The target is a PilZ domain-containing protein from unclassified Elusimicrobiota.

Target sequence: MSERLYDSYERKYKRASTAILLDMAPVDSLTRKSRGCIVDLSLGGMAVESETDYKMDREILLSINLPIRITGKIVRKEWNTQENLYNYGIEYTKISFFDKLRLKKYVKTLIKLLTGARS

Starting binder: SNEEALAMVLRVYRALQLLADSGDPEYADAGKVKKKFVKALLGAKSTDPLDKMKAAEEFLKKGDPRYKYLAELKAEDVSSPEAVKKFLKRKAAQ

Predicted structure:
């Protein structure tokens, strides 16, 4: 097994369990907007549930109604047959400096609202 | 307010997650209810926190009566699965 496949248990970002709506659009087709629900949010990525089918590795423009815009890539995709929902893991690929500051503050607020269990 | 709306939605989601992760047979459906809650939020009028809160309240009102009081959770009620259960049993007895 190569060393690159071995996980070192390193965690770079705190995660916040949540239920936040966002707008999603493929970066190559911005008129094809869809809605997603963020169920886990961090400074490096998010987990999103959506009814919309996106291919793995697709880059998505993610817009949160705290005017934060993020480009992310779908790196994990699972289908829930009982609820007809996709569960996406998304890794951020592009975020401006100011949007990263807004996201950092927002993640801290979410953790506080949930009594800081992971702070 | 937008902060109160966000807090309510987050606490409902957190409570369902805690119940689902607890493994308690009384709440064996909590994981499924959590996913249905997400679908209800996806149907909200807009991404505005107040519209999300309205969608959450409507979902809870129409759904399983055991969970209708989740809209009234406080931060201390979502500290553990035991806290959520205690809250729900207290509300069921009122």
């Amino acid at each position: 097994m190569s060393e690159r496949l071995y996980d070192s248990y390193e965690r770079k970002y705190k995660r916040a369990s949540t239920a936040i709506l966002l707008d999603m659009a493929p970066v190559d087709s911005l008129t094809r907007k869809s809605r997603g629900c963020i169920v886990d949010l961090s400074l490096g990525g998010m987990a999103v549930e959506s009814e919309t089918d996106y291919k793995m590795d697709r880059e998505i423009l993610l817009s949160i109604n705290l005017p934060i815009r993020i480009t992310g890539k779908i790196v994990r995709k699972e289908w829930n047959t009982q609820e007809n929902l996709y569960n996406y893991g998304i890794e951020y690929t592009k975020i401006s400096f100011f949007d990263k500051l807004r996201l950092k503050k927002y993640v801290k607020t979410l953790i506080k609202l949930l009594t800081g269990a992971r702070s | 307010s937008n902060e109160e709306a966000l807090a309510m939605v987050l606490r409902v989601y957190r409570a369902l997650q805690l119940l689902a992760d607890s493994g308690d047979p009384e709440y064996a459906d909590a994981g499924k209810v959590k996913k249905k809650f997400v679908k209800a939020l996806l149907g909200a009028k807009s991404t505005d926190p107040l519209d999300k809160m309205k969608a959450a309240e409507e979902f809870l009102k129409k759904g399983d009566p055991r969970y209708k009081y989740l809209a009234e959770l406080k931060a201390e009620d979502v500290s553990s699965p035991e806290a959520v259960k205690k809250f729900l049993k207290r509300k069921a007895a009122q």

All structures and binding outcomes here are computational predictions, not laboratory measurements.

## Round 1: Ser46

I'd call Ser46Trp a predicted loser for binding the target. In the parent (the best design so far, here the starting binder), this loop serine only grazes target Leu21 and Arg35. With tryptophan, the complex cannot be modelled confidently, perhaps because the ring is too large for the gap. Ser46 stays.

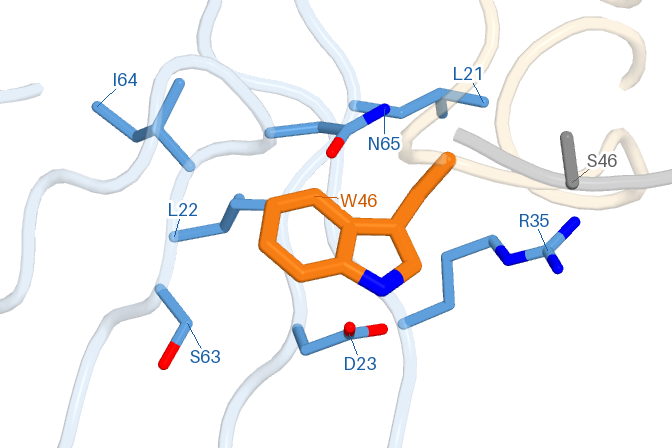
Ser46Trp laid onto the parent's pose near target Leu21 and Arg35, with the old side chain gray, the new one orange and target residues blue. Each close-up shows one of several predicted models, with close polar atoms joined by dashes; the description keeps to bonds found in a majority of the models.

## Round 2: Gln17

If the binder is given Gln17Tyr, it is predicted to bind the target worse. Gln17, on helix 1, hydrogen-bonds to target Ser17. A stiff aromatic ring may be unable to reproduce the flexible amide's geometry, though the variant has no reliable pose to check. The parent is kept.

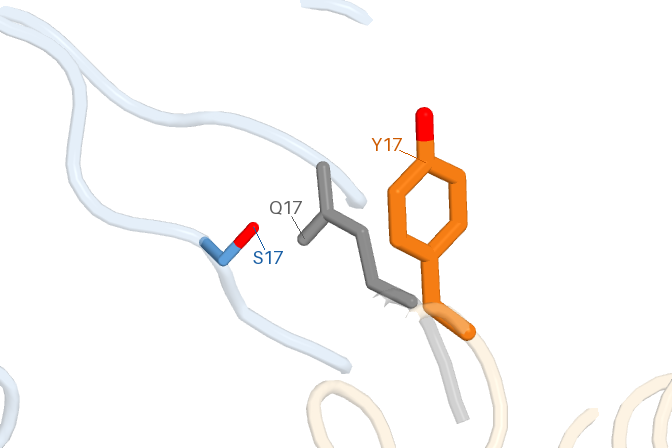
Gln17Tyr beside target Ser17.

## Round 3: Leu6 and Tyr13

Introduce Leu6Ile and Tyr13Phe, and you get no real shift in predicted binding. Both sit on helix 1. Leu6 rests against target Tyr106, Leu110 and Leu113, whereas Ile6 holds no consistent contact. Phe13 keeps the tyrosine's contacts with target Thr18, Ala19 and Val39 and adds Ser17. The hydroxyl looks dispensable, although the changes could offset each other. Neither is adopted.

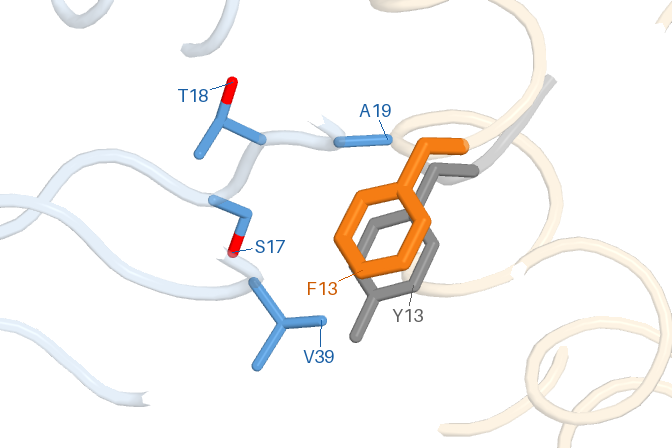
Tyr13Phe with target Ser17, Thr18, Ala19 and Val39.

## Round 4: Asp48

I'd call Asp48Ser a big winner for predicted binding. The loop aspartate only brushes target Asn65, and serine has no lasting target contact. Elsewhere, binder Lys39 gains a salt bridge to target Glu51 and binder Ala75 reaches target Thr115, while binder Leu6 and Val38 lose target Leu110 and Glu49, respectively.

The benefit seems indirect: removing an unpaired charge or reshaping the loop may let the binder settle differently. This variant becomes the parent.

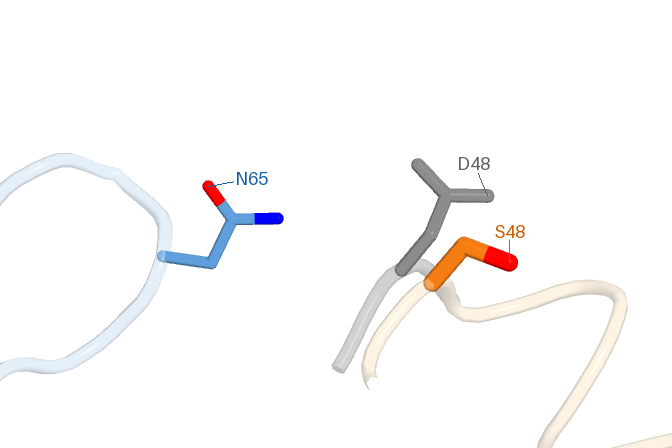
Asp48Ser near target Asn65.

## Round 5: Ala44 and Lys52

If the binder is given Ala44Leu and Lys52Arg, it is expected to bind much worse. Loop residue Ala44 makes a backbone hydrogen bond to target Arg35, and Lys52, on helix 3, lies against target Leu21. The variant yields no trustworthy pose. Leucine might crowd the close backbone approach, but the pair cannot separate the two effects. Both are dropped.

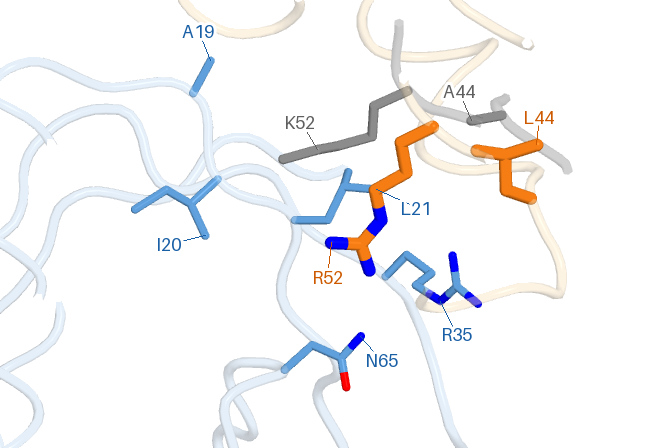
Ala44Leu and Lys52Arg around target Ala19, Leu21 and Arg35.

## Round 6: Leu10 and Lys39

Introduce Leu10Arg and Lys39Ala, and predicted binding falls steeply. Leu10, on helix 1, nestles among target Thr18, Leu110, Leu113 and Leu114. Lys39, on helix 2, pairs with target Glu51, hydrogen-bonds to the Glu83 backbone and touches Leu85.

One change puts charge into a greasy patch and the other strips out polar bonds, so either could explain why no convincing complex emerges. The parent stands.

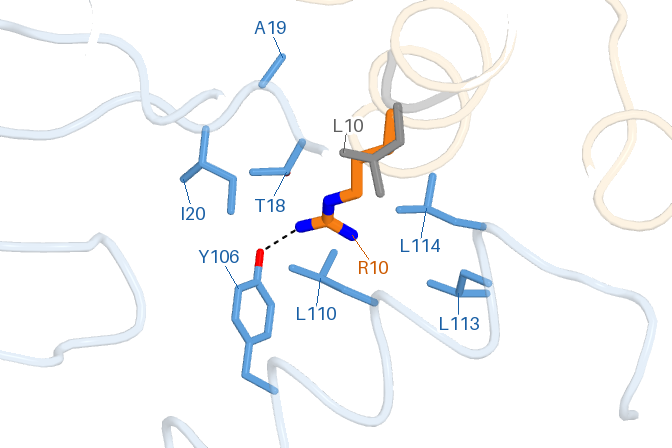
Leu10Arg among target Thr18, Leu110, Leu113 and Leu114.

## Round 7: Leu10 and Arg14

I'd call Leu10Lys with Arg14Asn a heavy loser for predicted binding. Charge again replaces the leucine, while asparagine shortens a helix 1 side chain that lay against target Leu114. The pose becomes uncertain. Both charged replacements of Leu10 fare badly, suggesting a need for hydrophobicity, although neither is tested alone. These changes are discarded.

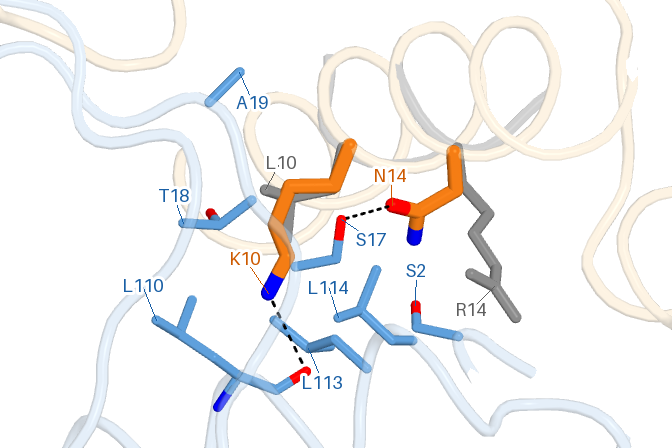
Leu10Lys and Arg14Asn near target Thr18, Leu110, Leu113 and Leu114.

## Round 8: Glu3 and Ala75

If the binder is given Glu3Phe and Ala75Val, it is predicted to bind worse. On helix 1, Phe3 touches target Leu113 as glutamate did. On helix 5, Val75 meets target Gly116 instead of Thr115. Binder Ala7 loses its contact with target Leu113, and binder Arg11 loses its hydrogen bond to that residue's backbone. Extra bulk at either site may nudge helix 1 out of place. Neither change is kept.

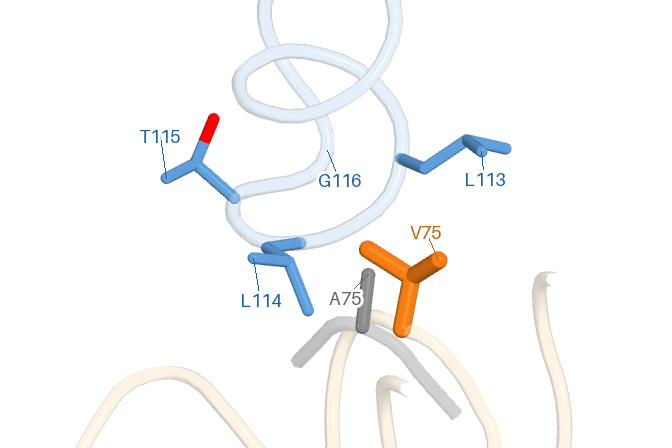
Ala75Val near target Leu113, Leu114, Thr115 and Gly116.

## Round 9: Glu3 and Leu42

Introduce Glu3Gln and Leu42Phe, and you get a sharp decline in modelled binding. Glu3 borders target Leu113. Leu42, on helix 2, covers target Arg35, Gly36 and Cys37 and hydrogen-bonds to Arg35 through its backbone. No dependable pose remains. Since glutamine resembles glutamate in size, I suspect the phenyl ring fits poorly against this strand, but that is unproven. The parent is unchanged.

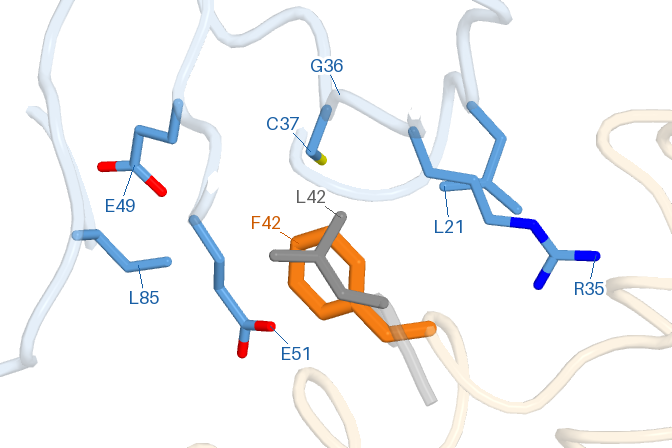
Leu42Phe beside target Arg35, Gly36 and Cys37.

## Round 10: Glu3

I'd call Glu3Lys a predicted winner for binding. Lysine makes only glancing contact with target Leu113, less than glutamate did, while binder Lys35 trades its packing against target Glu49 for Leu85. These contacts do not explain the gain. The charge reversal may act at longer range, and Lys3 is carried forward.

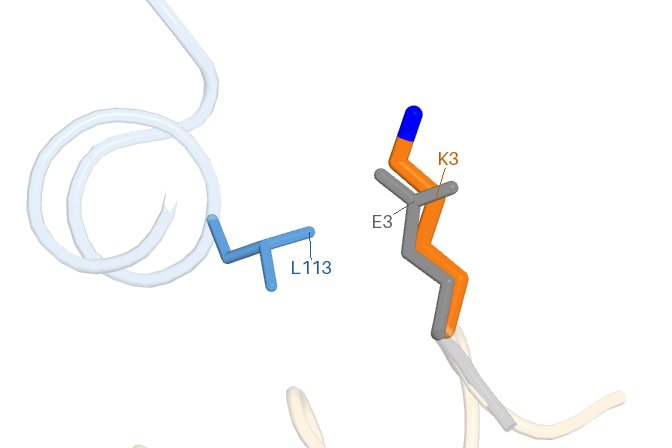
Glu3Lys beside target Leu113.

## Round 11: Tyr13

If the binder is given Tyr13Ile, it is expected to bind far worse. The tyrosine lies over target Thr18, Ala19 and Val39, and with isoleucine the model finds no convincing placement. A side chain that branches next to the backbone may fit badly where the phenylalanine ring was tolerated. Tyr13 stays.

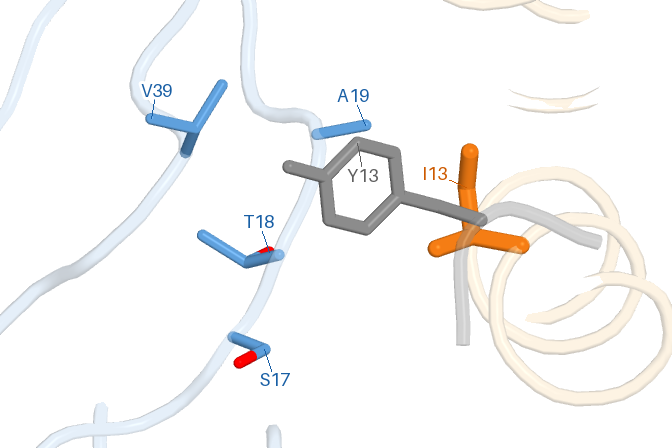
Tyr13Ile with target Ser17, Thr18, Ala19 and Val39.

## Round 12: Tyr13 and Leu42

Introduce Tyr13Trp and Leu42Ile, and you get a large drop in predicted binding. Trp13 preserves the tyrosine's packing and adds hydrogen bonds to target Ser17 and the Thr18 backbone. Ile42 holds on to target Arg35 but loses Gly36 and Cys37.

Binder Leu41 and Thr47 gain contacts with target Leu21 and Arg35, respectively, but binder Arg11 loses its bond to target Leu113 and binder Lys39 its packing on target Glu83. Poorer coverage of the strand is a plausible cause, though tryptophan's bulk may contribute. Both changes are set aside.

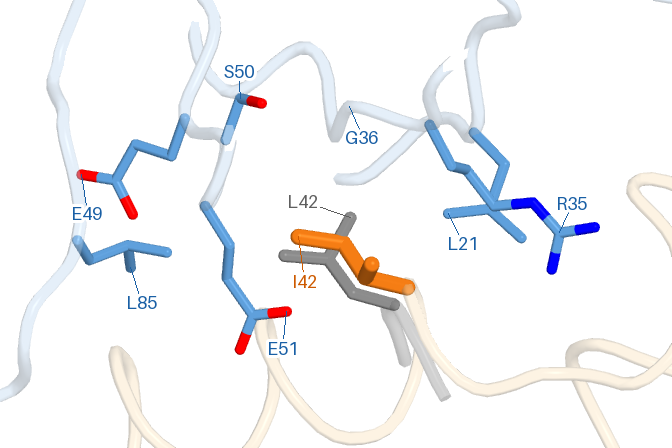
Leu42Ile near target Leu21, Arg35 and Gly36.

## Round 13: Tyr13 and Lys52

I'd call Tyr13Asn with Lys52Arg a winner for modelled binding. Asn13 gives up target Val39, still touches Ala19, and hydrogen-bonds to Ser17 and the Thr18 backbone. Arg52 stays against target Leu21 but lacks the lysine's bond to the Ala19 backbone. Binder Gln17 loses its bond to target Ser17, and binder Lys35 and Val38 leave target Leu85.

A compact amide plausibly suits this exposed backbone, but Trp13 made similar bonds, and neither change is isolated. Both enter the parent. Arginine's acceptance here also makes Ala44Leu the likelier problem in round 5.

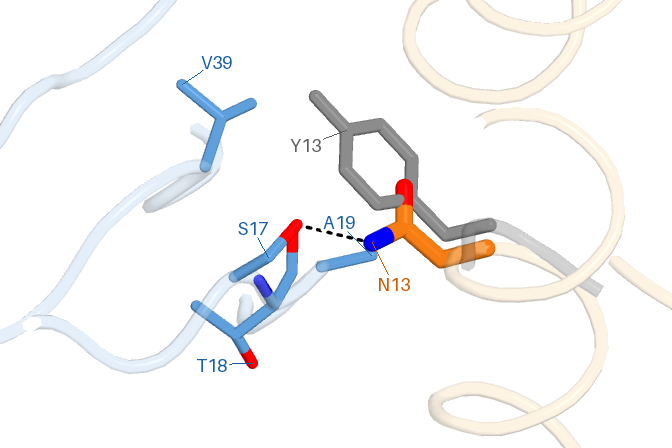
Tyr13Asn with target Ser17, Thr18, Ala19 and Val39.

## Round 14: Arg14

If the binder is given Arg14Leu, it is predicted to bind worse. Leucine touches target Leu114 just as arginine does, but binder Ala75 loses target Thr115. A greasier side chain does not guarantee a better fit, and arginine's length or charge may help position this edge of the interface. Arg14 is retained.

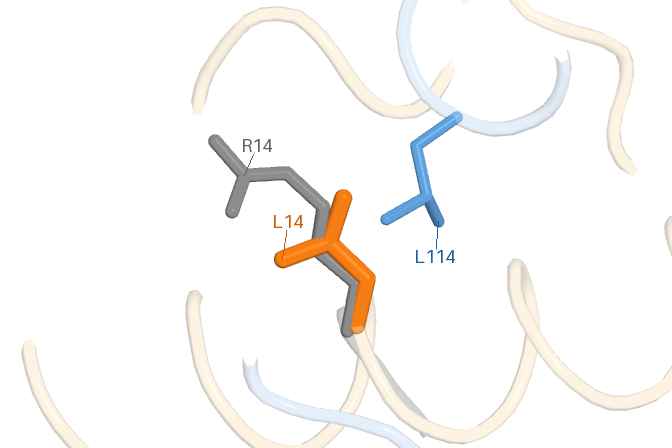
Arg14Leu against target Leu114.

## Round 15: Gly43 and Arg52

Introduce Gly43Lys and Arg52Ala, and predicted binding improves. Gly43, on helix 2, scarcely reaches target Arg35, whereas Lys43 forms a salt bridge with target Glu51. Binder Lys39 loses its own bridge to Glu51, so this is a handover. Ala52 still touches target Leu21, suggesting that a long side chain is unnecessary there. Better charge pairing or less crowding could account for the gain, and both changes are carried forward.

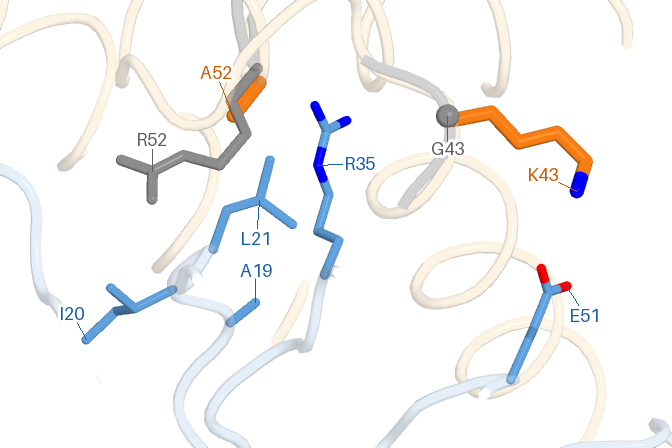
Gly43Lys and Arg52Ala with target Leu21, Arg35 and Glu51.

## Round 16: Leu18

I'd call Leu18Trp neutral for predicted binding. Neither side chain at this helix 1 position makes sustained contact with the target, so the larger ring seems to add nothing useful. Binder Ala75 loses target Thr115 without an evident penalty, which argues against that contact alone explaining round 14. The parent is kept.

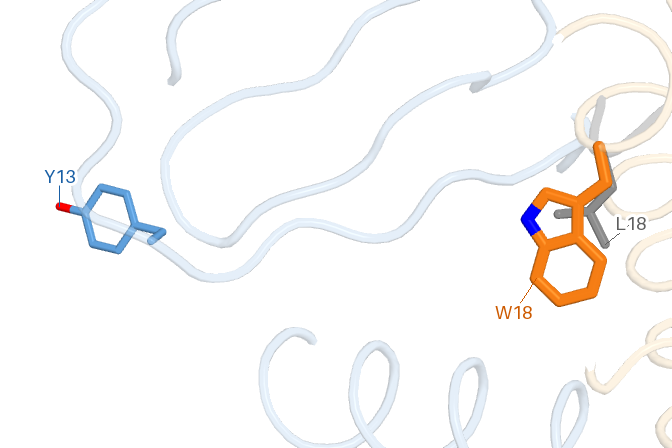
Binder Leu18Trp with the target's Tyr13.

## What the predictions favor

The best design comes from round 15 and carries Glu3Lys, Tyr13Asn, Gly43Lys, Asp48Ser and Lys52Ala relative to the start. Its interface is confidently modelled, and its predicted binding is far better than the starting binder's.

Final binder: SNKEALAMVLRVNRALQLLADSGDPEYADAGKVKKKFVKALLKAKSTSPLDAMKAAEEFLKKGDPRYKYLAELKAEDVSSPEAVKKFLKRKAAQ

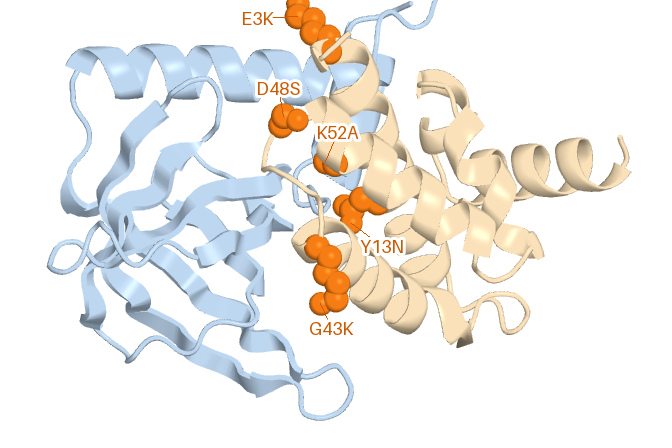
The final complex, with the target pale blue, the binder pale orange and side chains that differ from the start as orange spheres.

On helix 1, the predictions favor nonpolar Leu6, Ala7 and Leu10 against target Leu110, Leu113 and Leu114. Binder Arg11 bonds to the target's Leu113 backbone, and Arg14 lies along target Leu114. Asn13 supplies a small polar group for target Ser17 and Thr18.

On helix 2, they favor leucine at 42 over target Arg35, Gly36 and Cys37, with binder Val38 alongside. Lysines suit the neighboring acidic surface: binder Lys35 pairs with target Glu49, Lys43 pairs with Glu51, and Lys36 and Lys39 meet Glu83.

Around the following loop, they favor small residues. Binder Ala44 bonds through its backbone to target Arg35, Thr47 and Ala52 touch target Leu21, and serine in place of Asp48 gives the largest predicted gain from a single change. At position 3, lysine is preferred to glutamate.

Changes tested alone argue against Trp46, Tyr17, Ile13 and Leu14 in the binder. Paired changes argue more tentatively against charge at 10, phenylalanine or isoleucine at 42, losing Lys39, and extra bulk at 44 or 75.